Designing a nanobody against an anti-sigma F factor antagonist

The binder covers a mostly helical surface of the anti-sigma F factor antagonist from Eubacteriales, where isoleucines, leucines and a methionine lie among serines and charged residues. It is a 113-residue nanobody with three binding loops, CDR1 to CDR3, numbered sequentially rather than by an antibody scheme.

Target sequence: MKIECKKINRTLLVKLYGEIDHHYTEDIRDKIDREFNKQGCNNIILDFEDVGFMDSSGIGMIIGRYKIAQEKGGKACAFGLKDNAKRIFDMSGLNKLIACFQTKEEAINSI

Starting binder: QVQLQESGGGLVQPGGSLRLSCAASGTTFSRKIMGWYRQAPGKERELVASILPDGFAIYAESVEGRFTISRDNVKNTLYLQMNSLKPEDTAMYYCRDLNTGSWGQGTQVTVSS

The two are predicted to dock like this:
Amino acid sequence: MKIECKKINRTLLVKLYGEIDHHYTEDIRDKIDREFNKQGCNNIILDFEDVGFMDSSGIGMIIGRYKIAQEKGGKACAFGLKDNAKRIFDMSGLNKLIACFQTKEEAINSI
Amino acid sequence: QVQLQESGGGLVQPGGSLRLSCAASGTTFSRKIMGWYRQAPGKERELVASILPDGFAIYAESVEGRFTISRDNVKNTLYLQMNSLKPEDTAMYYCRDLNTGSWGQGTQVTVSS
């Protein structure tokens, strides 16, 4: 499980790799939150293109980042969700809080 | 195999309250995203509320402020507290394990003046 962070203007772009489950979500959350604060961002974009599997702990991680962005008056969105992850995202109602796009360009343009 | 059994439905007057329960077995309940759905006559099933393992809840706009979803990970039970019920809340209510997609059998809620 690995993440990469990049600042684009006031937006933190976070790329996630591998499988997102309860074993790794706490460390991932801490790293994202440190980078978000350190970089002075108010928006977060989560890139799931290289995520092969996600369980319910991944949904919690997404919601937590949404809340942090909201506290700064910013937005959170996601792109690249596949199959199982997209199904859970939609069925949980998370799409009512966080827009999900198919491409990076769409996600960036939405912020 | 996941088994979900709803209970607590019934007939109630507008403005009344009901509490639905869903007992879960055959699953690692504490790690699942759980949800309540409802289906009114002639309509498709719609999400009412969902709840993450840690208790974070998401509500449909039509029920926000009136309904409260909760869970007991020790008893493997999902709850829906329904307050200020309206005739449009009349529906069959279903418990769902969102990770597996499994459904319960449903419990009828009827709000009639």

Every structure here, and every verdict on whether binding rises, falls or holds, comes from computation rather than measurement. Each mutant is built on and compared with the current lead, initially the starting binder, and its changes are kept only if it takes over. Changed residues always belong to the binder.

Is Leu52 to Phe, in CDR2, predicted to improve binding, or is it a liability? The leucine rests against target Ile59 and Ile63. It improves predicted binding greatly, and this mutant becomes the current lead. Phenylalanine keeps both contacts and adds target Ser92, although binder Arg31 and Ile33 lose some packing. The ring probably fills this nonpolar patch more fully.

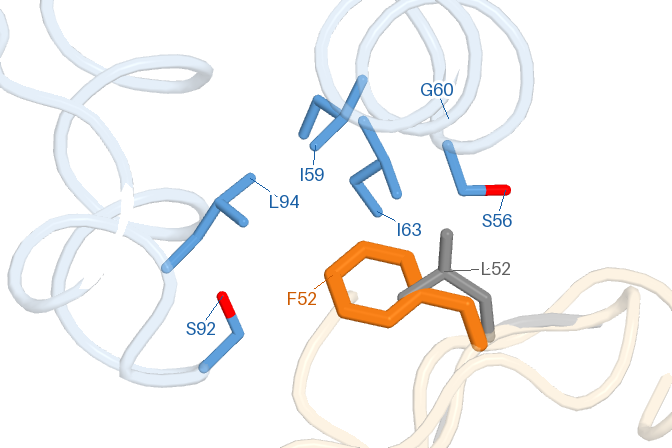
Leu52 to Phe near target Ile59, Ile63 and Ser92, with the old side chain gray, the new one orange and target residues blue. The close-ups each come from a single predicted structure, whose polar contacts are dashed; some don't hold up in repeat predictions, and the text doesn't count them.

Would Arg96 to Leu, in CDR3, make predicted binding worse or better? The arginine only grazes target Met91. Better, and the change is carried forward. Leucine hardly touches Met91 either, but binder framework residues Tyr37 and Trp103 now pack against it. Removing a long, charged side chain may let the methionine settle into nonpolar surroundings.

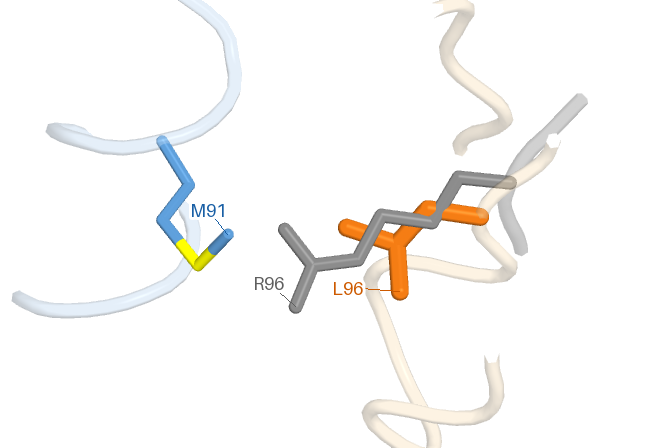
Arg96 to Leu beside target Met91.

Does returning Phe52 to Leu compromise modelled binding? In the current lead, the ring contacts target Ile59, Ile63, Ser92 and Leu94. Yes, predicted binding is weaker, so Phe52 stays. Leucine reaches only the two isoleucines, which suggests that the ring's wider coverage matters.

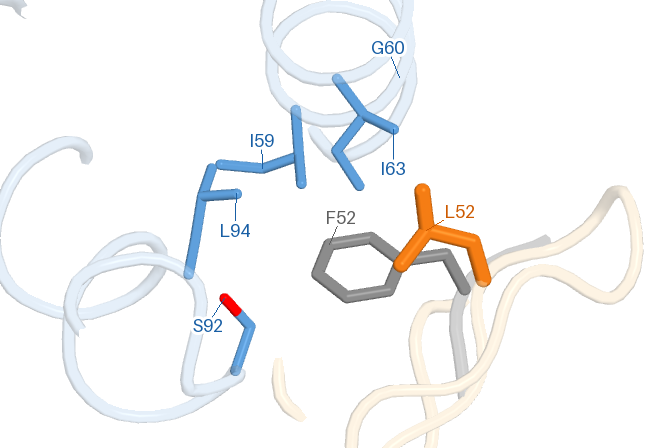
Phe52 to Leu among target Ile59, Ile63, Ser92 and Leu94.

Is a colleague right to expect poorer predicted binding from Phe52 to Leu together with Ile58 to Asp? Phe52 covers the patch just described, while Ile58, also in CDR2, lies against target Gly93, Leu94 and Leu97. Yes, the prediction is far poorer, and no reliable bound arrangement emerges. Leu52 alone costs less, so the aspartate probably adds the damage by placing a charge against nonpolar side chains.

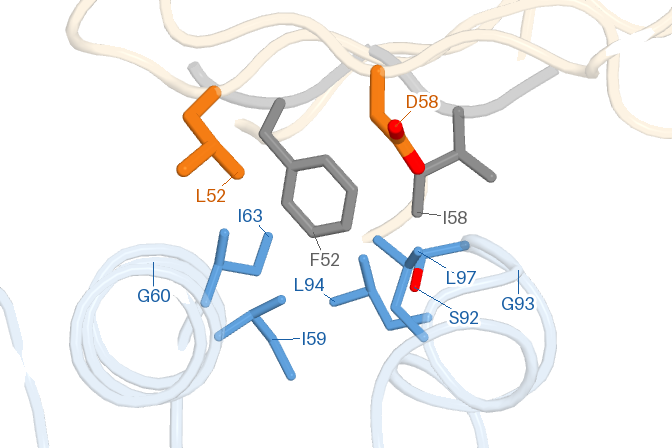
Phe52 to Leu and Ile58 to Asp near target Ile59, Ile63, Gly93, Leu94 and Leu97.

Is Phe52 to Leu with Asn99 to Asp favourable or unfavourable? Alongside Phe52's four contacts, Asn99 in CDR3 brushes target Ser56, Asn84, Arg87 and Ile88. Neither; the pair looks neutral in the prediction and is not kept. Leu52 holds only Ile63, but Asp99 hydrogen-bonds to the side chain and backbone of target Ser56, despite the like charge of target Asp55 nearby. These bonds may offset the loss of the ring.

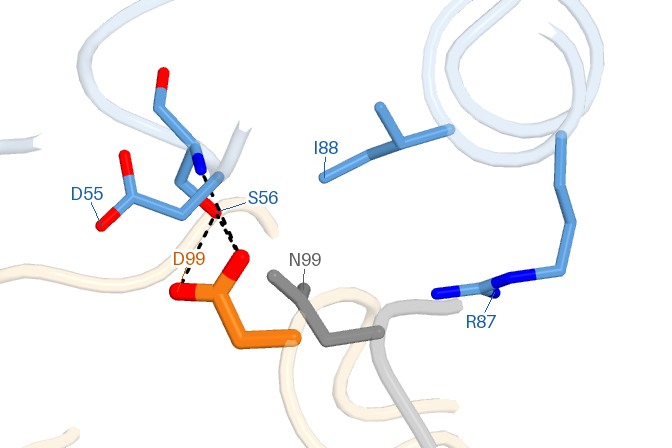
Asn99 to Asp near target Asp55, Ser56, Arg87 and Ile88.

Does Lys32 to Ser improve computed binding, or is it a liability? This CDR1 lysine has no lasting contact with the target. Neither; it is predicted to be neutral, and Lys32 stays. Serine makes no steady contact either, which probably explains the indifference.

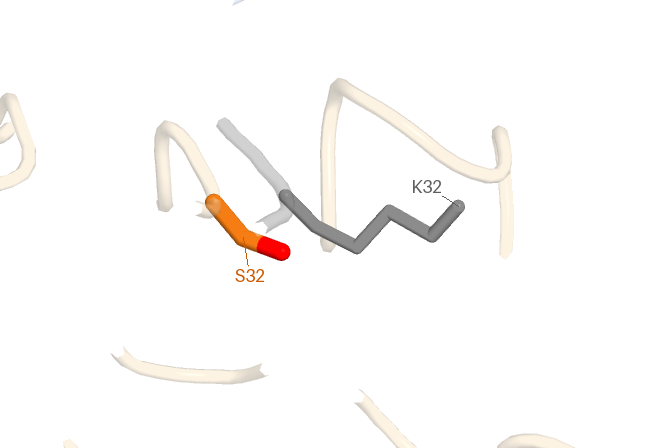
Lys32 to Ser, with no target residue close enough to draw.

Would Arg31 to Leu, in CDR1, leave the binder worse or better? The arginine hydrogen-bonds to target His22 and has a backbone hydrogen bond with target Ser56. Neither worse nor better by prediction, so the current lead stands. Leucine just skims Ser56, and binder Trp103 loses its packing on target Met91. The arginine's bonds seem to contribute little, perhaps because water can replace them.

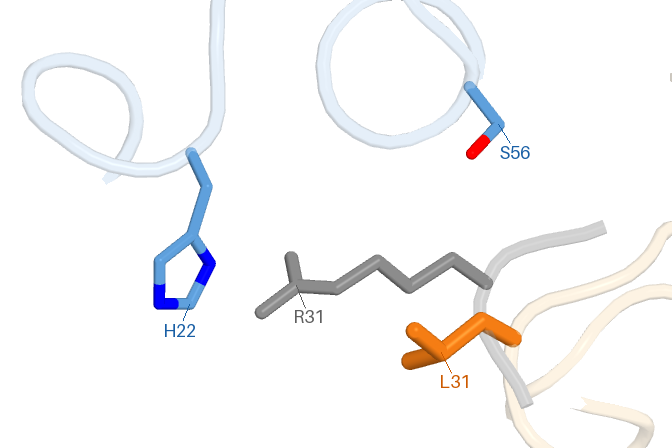
Arg31 to Leu near target His22 and Ser56.

Are Ser50 to Asp and Phe52 to Ile together expected to compromise binding? Ser50, in CDR2, sits against target Ser92 and hydrogen-bonds to its backbone, while Phe52 spans the neighbouring nonpolar patch. Yes, predicted binding is severely compromised, with no dependable placement on the target. Aspartate may bring a charge into a tight spot and isoleucine may cover too little, but this pair cannot separate the two effects.

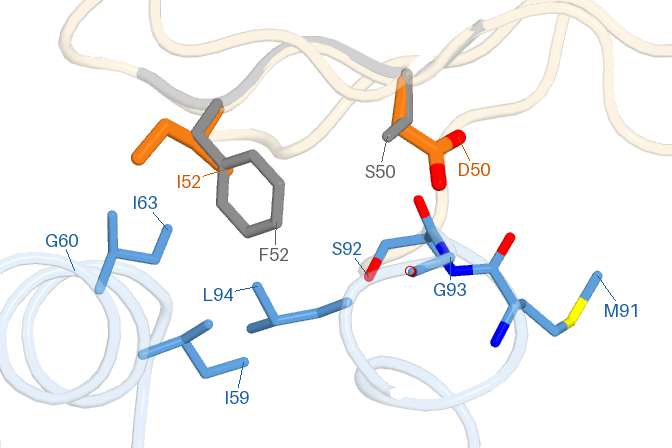
Ser50 to Asp and Phe52 to Ile, laid onto the earlier design's pose, near target Ile59, Ile63, Met91 and Ser92.

Is it true that Ile33 to Val with Asn99 to Val is predicted to bind more poorly than the current lead? Ile33, in CDR1, packs against target Ser56 and Ile59, and Asn99 makes only glancing contacts. No, predicted binding is comparable, and neither change is kept. Val33 touches target Ile88 instead, Val99 gains a backbone hydrogen bond with target Arg87, and binder Trp103 slips off target Met91. Gains and losses may roughly cancel.

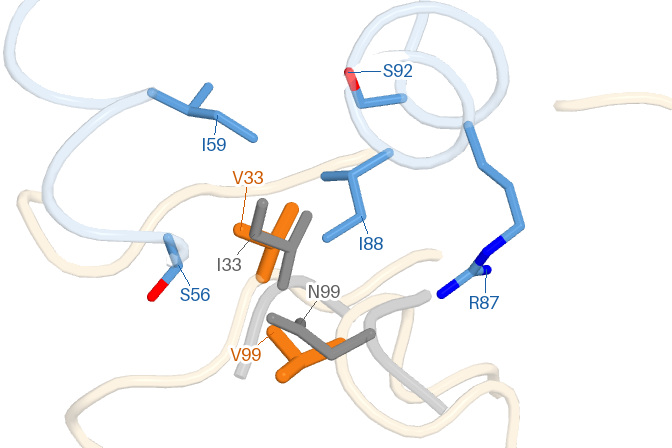
Ile33 to Val and Asn99 to Val near target Ser56, Ile59, Arg87 and Ile88.

Is Thr28 to Asn with Pro53 to Leu favourable or unfavourable? Thr28, in CDR1, has no steady target contact, and Pro53, in CDR2, scarcely meets target Ser56. Favourable, according to the prediction, and both changes enter the current lead. Leu53 packs against Ser56, and binder Asn99 gains a hydrogen bond to the same serine. Asn28 still makes no steady contact, so leucine's longer reach is the likelier cause, though neither change is tested alone.

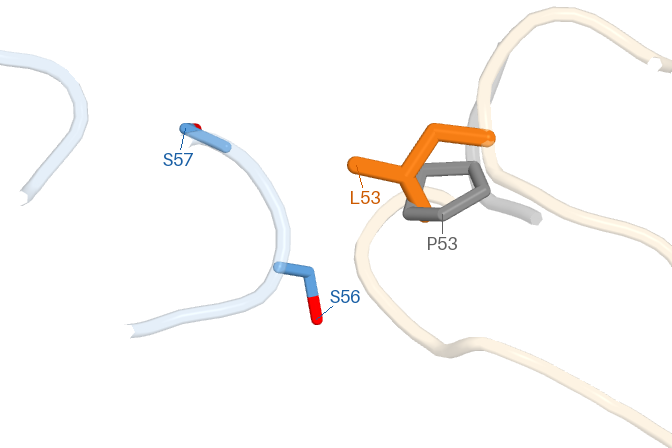
Pro53 to Leu beside target Ser56 and Ser57.

In this new background, does Lys32 to Ser improve modelled binding or become a liability? The lysine still has no regular partner on the target. Neither; the prediction is neutral, and the change is dropped. Serine also stays clear, and a new contact between binder Leu98 and target Ile88 brings no evident benefit.

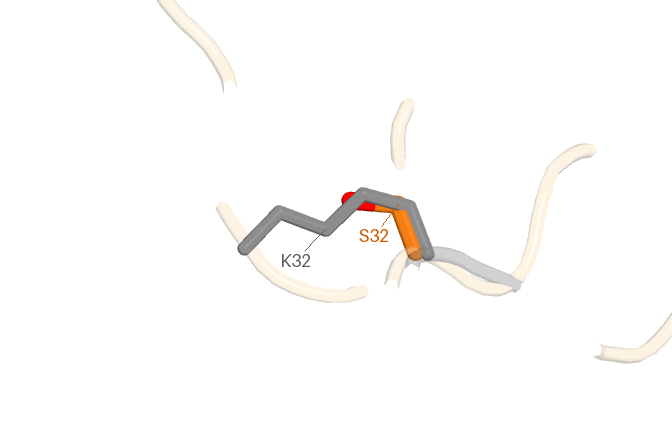
Lys32 to Ser in the updated binder, with no target residue near enough to show.

Would Phe52 to Trp make computed binding worse or better? Phenylalanine lies against target Ile59, Ile63, Ser92 and Leu94. Worse, in the prediction, so Phe52 remains. Tryptophan touches the same four residues, but binder Ile33 loses target Ile59, and binder Arg31 loses its backbone bond with target Ser56 and the salt bridge it now has with target Asp55. The larger ring probably nudges CDR1 aside without gaining new partners.

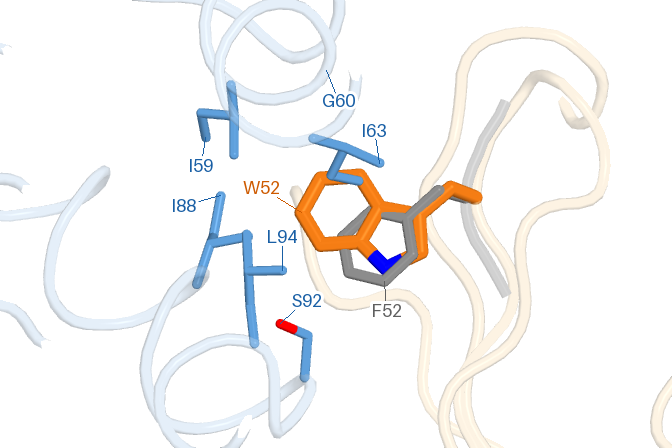
Phe52 to Trp among target Ile59, Ile63, Ile88, Ser92 and Leu94.

Do Arg31 to His and Ser50 to Asn together compromise modelled binding? Arg31 bonds with target Asp55, Ser56 and Ser57, and Ser50 with the backbone of target Ser92. Yes, predicted binding falls sharply, and the pair is discarded. His31 only brushes Ser56. Asn50 hydrogen-bonds to the backbone of target Met91 and Ser92, yet binder Phe52 loses target Leu94 and binder Leu98 loses its bond with target Arg87. Since Arg31 proved replaceable earlier, crowding by Asn50 is a plausible cause, though it is not isolated.

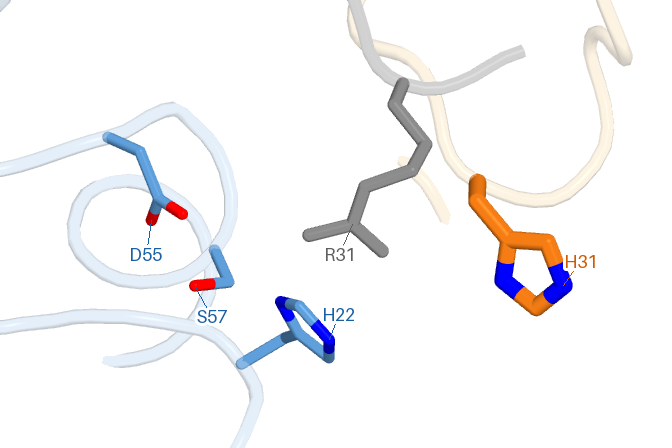
Arg31 to His near target His22, Asp55 and Ser57.

Is a colleague right that the Leu98 to Gly mutant is expected to bind more poorly? This CDR3 leucine packs against target Met91 and Ser92 and has a backbone hydrogen bond with target Arg87. Yes, predicted binding is far weaker, and Leu98 stays. Glycine barely reaches target Arg87 and Ile88. Binder Leu96 gains packing on Met91, but binder Tyr37 loses it, and Arg31's salt bridge goes. Removing the side chain probably leaves a gap and loosens the loop.

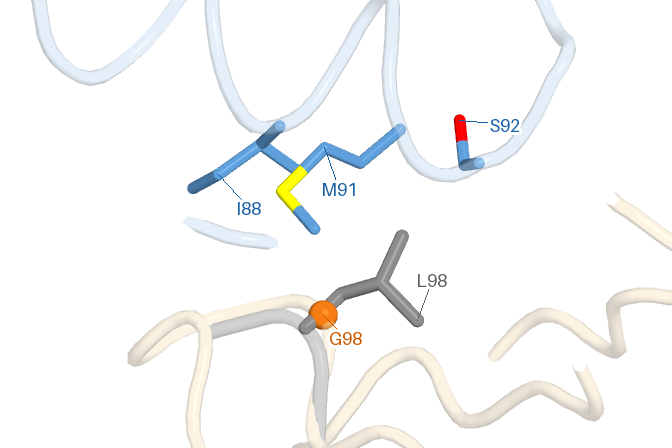
Leu98 to Gly near target Ile88, Met91 and Ser92.

Is Asn99 to Asp favourable or unfavourable on its own? The asparagine now hydrogen-bonds to target Ser56. Neither; it looks neutral in the prediction, and Asn99 stays. Aspartate bonds to both the side chain and backbone of Ser56 and gains a backbone bond with target Arg87. However, it presses against the like-charged target Asp55, whose salt bridge with binder Arg31 is lost. Repulsion may cancel the extra bonds.

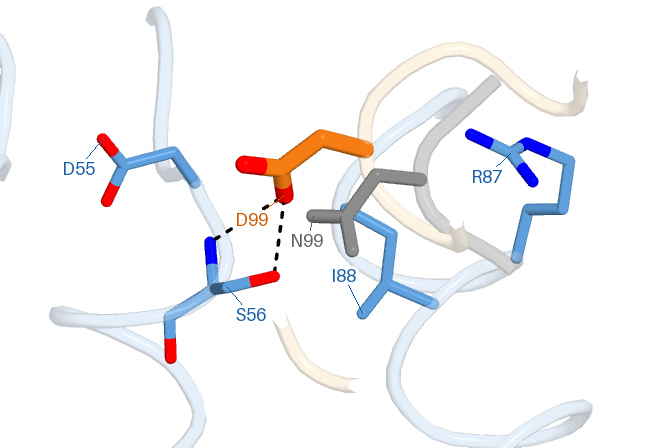
Asn99 to Asp in the updated binder, near target Asp55, Ser56 and Arg87.

Does Ser50 to Lys improve computed binding, or is it a liability? The serine nestles against target Ser92, bonded to its backbone. It is a major predicted liability, so Ser50 stays. No convincing complex forms in the model, probably because a long, charged side chain cannot fit where serine does.

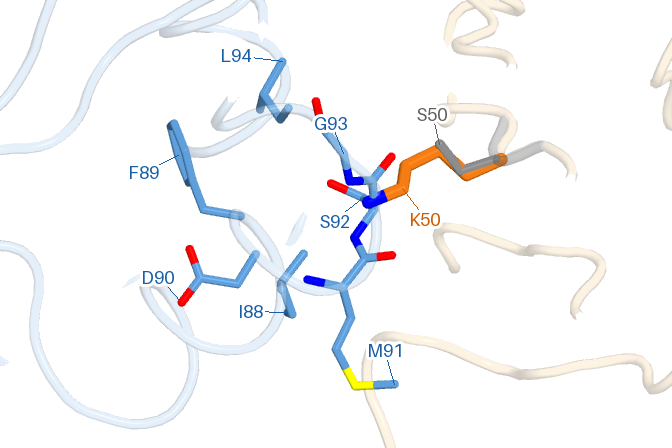
Ser50 to Lys, laid onto the earlier design's pose, near target Met91, Ser92 and Gly93.

Would Ser50 to Arg with Gly101 to Asn be worse or better? Ser50 holds target Ser92, while Gly101, in CDR3, lightly touches target Arg87. Far worse by prediction, with no trustworthy bound position, and neither change is kept. The lysine result suggests that arginine's bulk and charge could suffice to explain this, leaving the effect of Asn101 unknown.

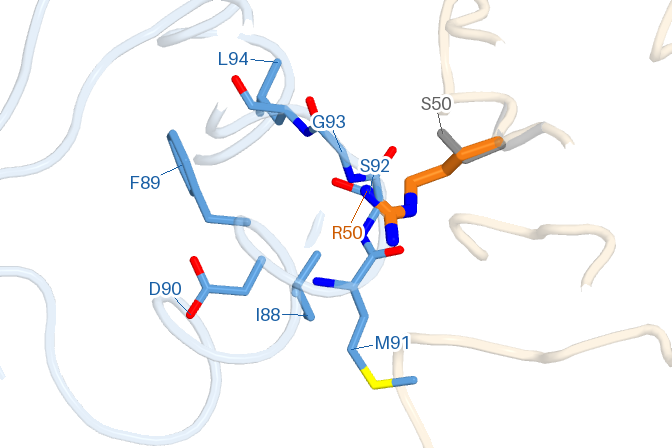
Ser50 to Arg, laid onto the earlier design's pose, near target Asp90, Met91 and Ser92.

Is Ile33 to Phe expected to compromise binding? The isoleucine sits against target Ser56 and Ile59. Yes, predicted binding drops a long way, and Ile33 remains. Phenylalanine touches the same two residues, so the contacts do not explain the loss. The ring may be too bulky for a site that accepted valine in a double mutant.

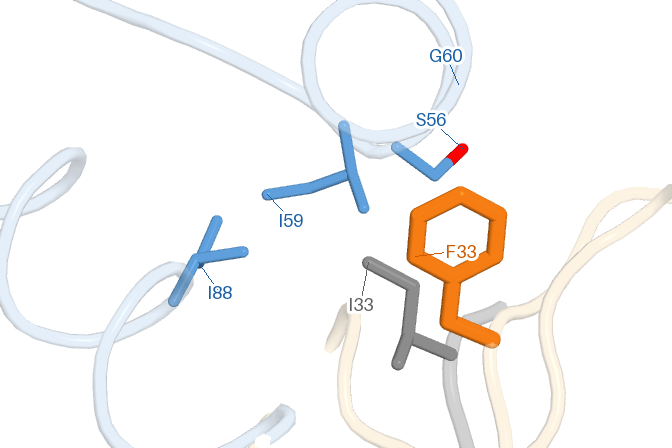
Ile33 to Phe near target Ser56, Ile59, Gly60 and Ile88.

Is it true that the Arg31 to Glu mutant is predicted to bind more poorly than the current lead? The arginine has a salt bridge with target Asp55, a hydrogen bond to target Ser57 and a backbone bond with target Ser56. No, predicted binding is comparable, and the lead is unchanged. Glutamate keeps only the backbone bond. That even a charge reversal is tolerated suggests the salt bridge adds little.

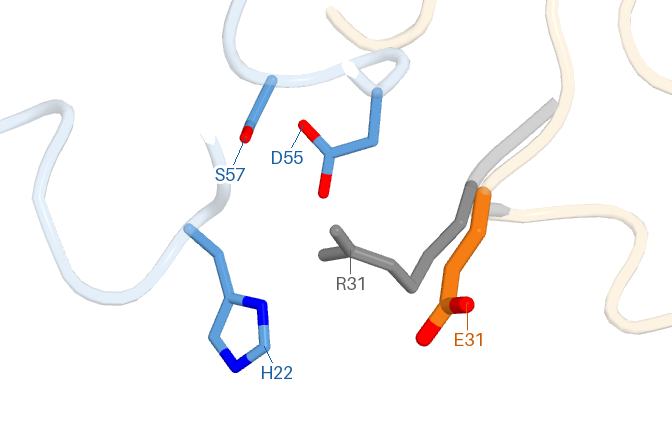
Arg31 to Glu near target His22, Asp55 and Ser57.

The best design overall carries Thr28 to Asn, Leu52 to Phe, Pro53 to Leu and Arg96 to Leu. Its interface is modelled with confidence, and it is predicted to bind far better than the starting binder.

Final binder: QVQLQESGGGLVQPGGSLRLSCAASGTNFSRKIMGWYRQAPGKERELVASIFLDGFAIYAESVEGRFTISRDNVKNTLYLQMNSLKPEDTAMYYCLDLNTGSWGQGTQVTVSS

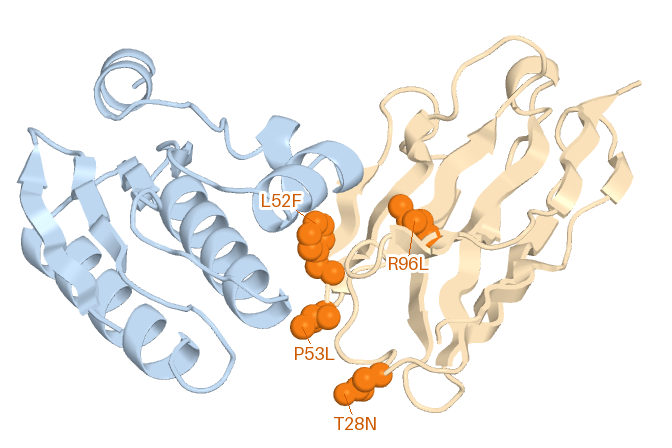
The final complex, with the target pale blue, the binder pale orange and side chains that differ from the start as orange spheres.

What does this target want from a binder? The predictions favour closely fitted nonpolar side chains over target Ile59, Ile63, Met91, Leu94 and Leu97. On the binder, that means phenylalanine at 52, ahead of both leucine and tryptophan, a modest branched residue at 33, isoleucine at 58, and leucine at 96 and 98. Position 50 appears to need a small residue, with serine bonding to the target's backbone at Ser92. Leu53 is favoured, though only tested alongside Asn28. Binder Tyr37 and Trp103 against target Met91, Phe56 against target Ile63, Lys67 and Leu97, and Asp54 in a salt bridge with Lys67 complete the modelled interface but were never varied.

Binder positions 31, 32 and 99 look tolerant, and extra polar bonds from 99 bring no predicted gain over the lead. The predictions argue against larger or charged residues at 50, a charge at 58, an aromatic ring at 33 and removing the side chain at 98.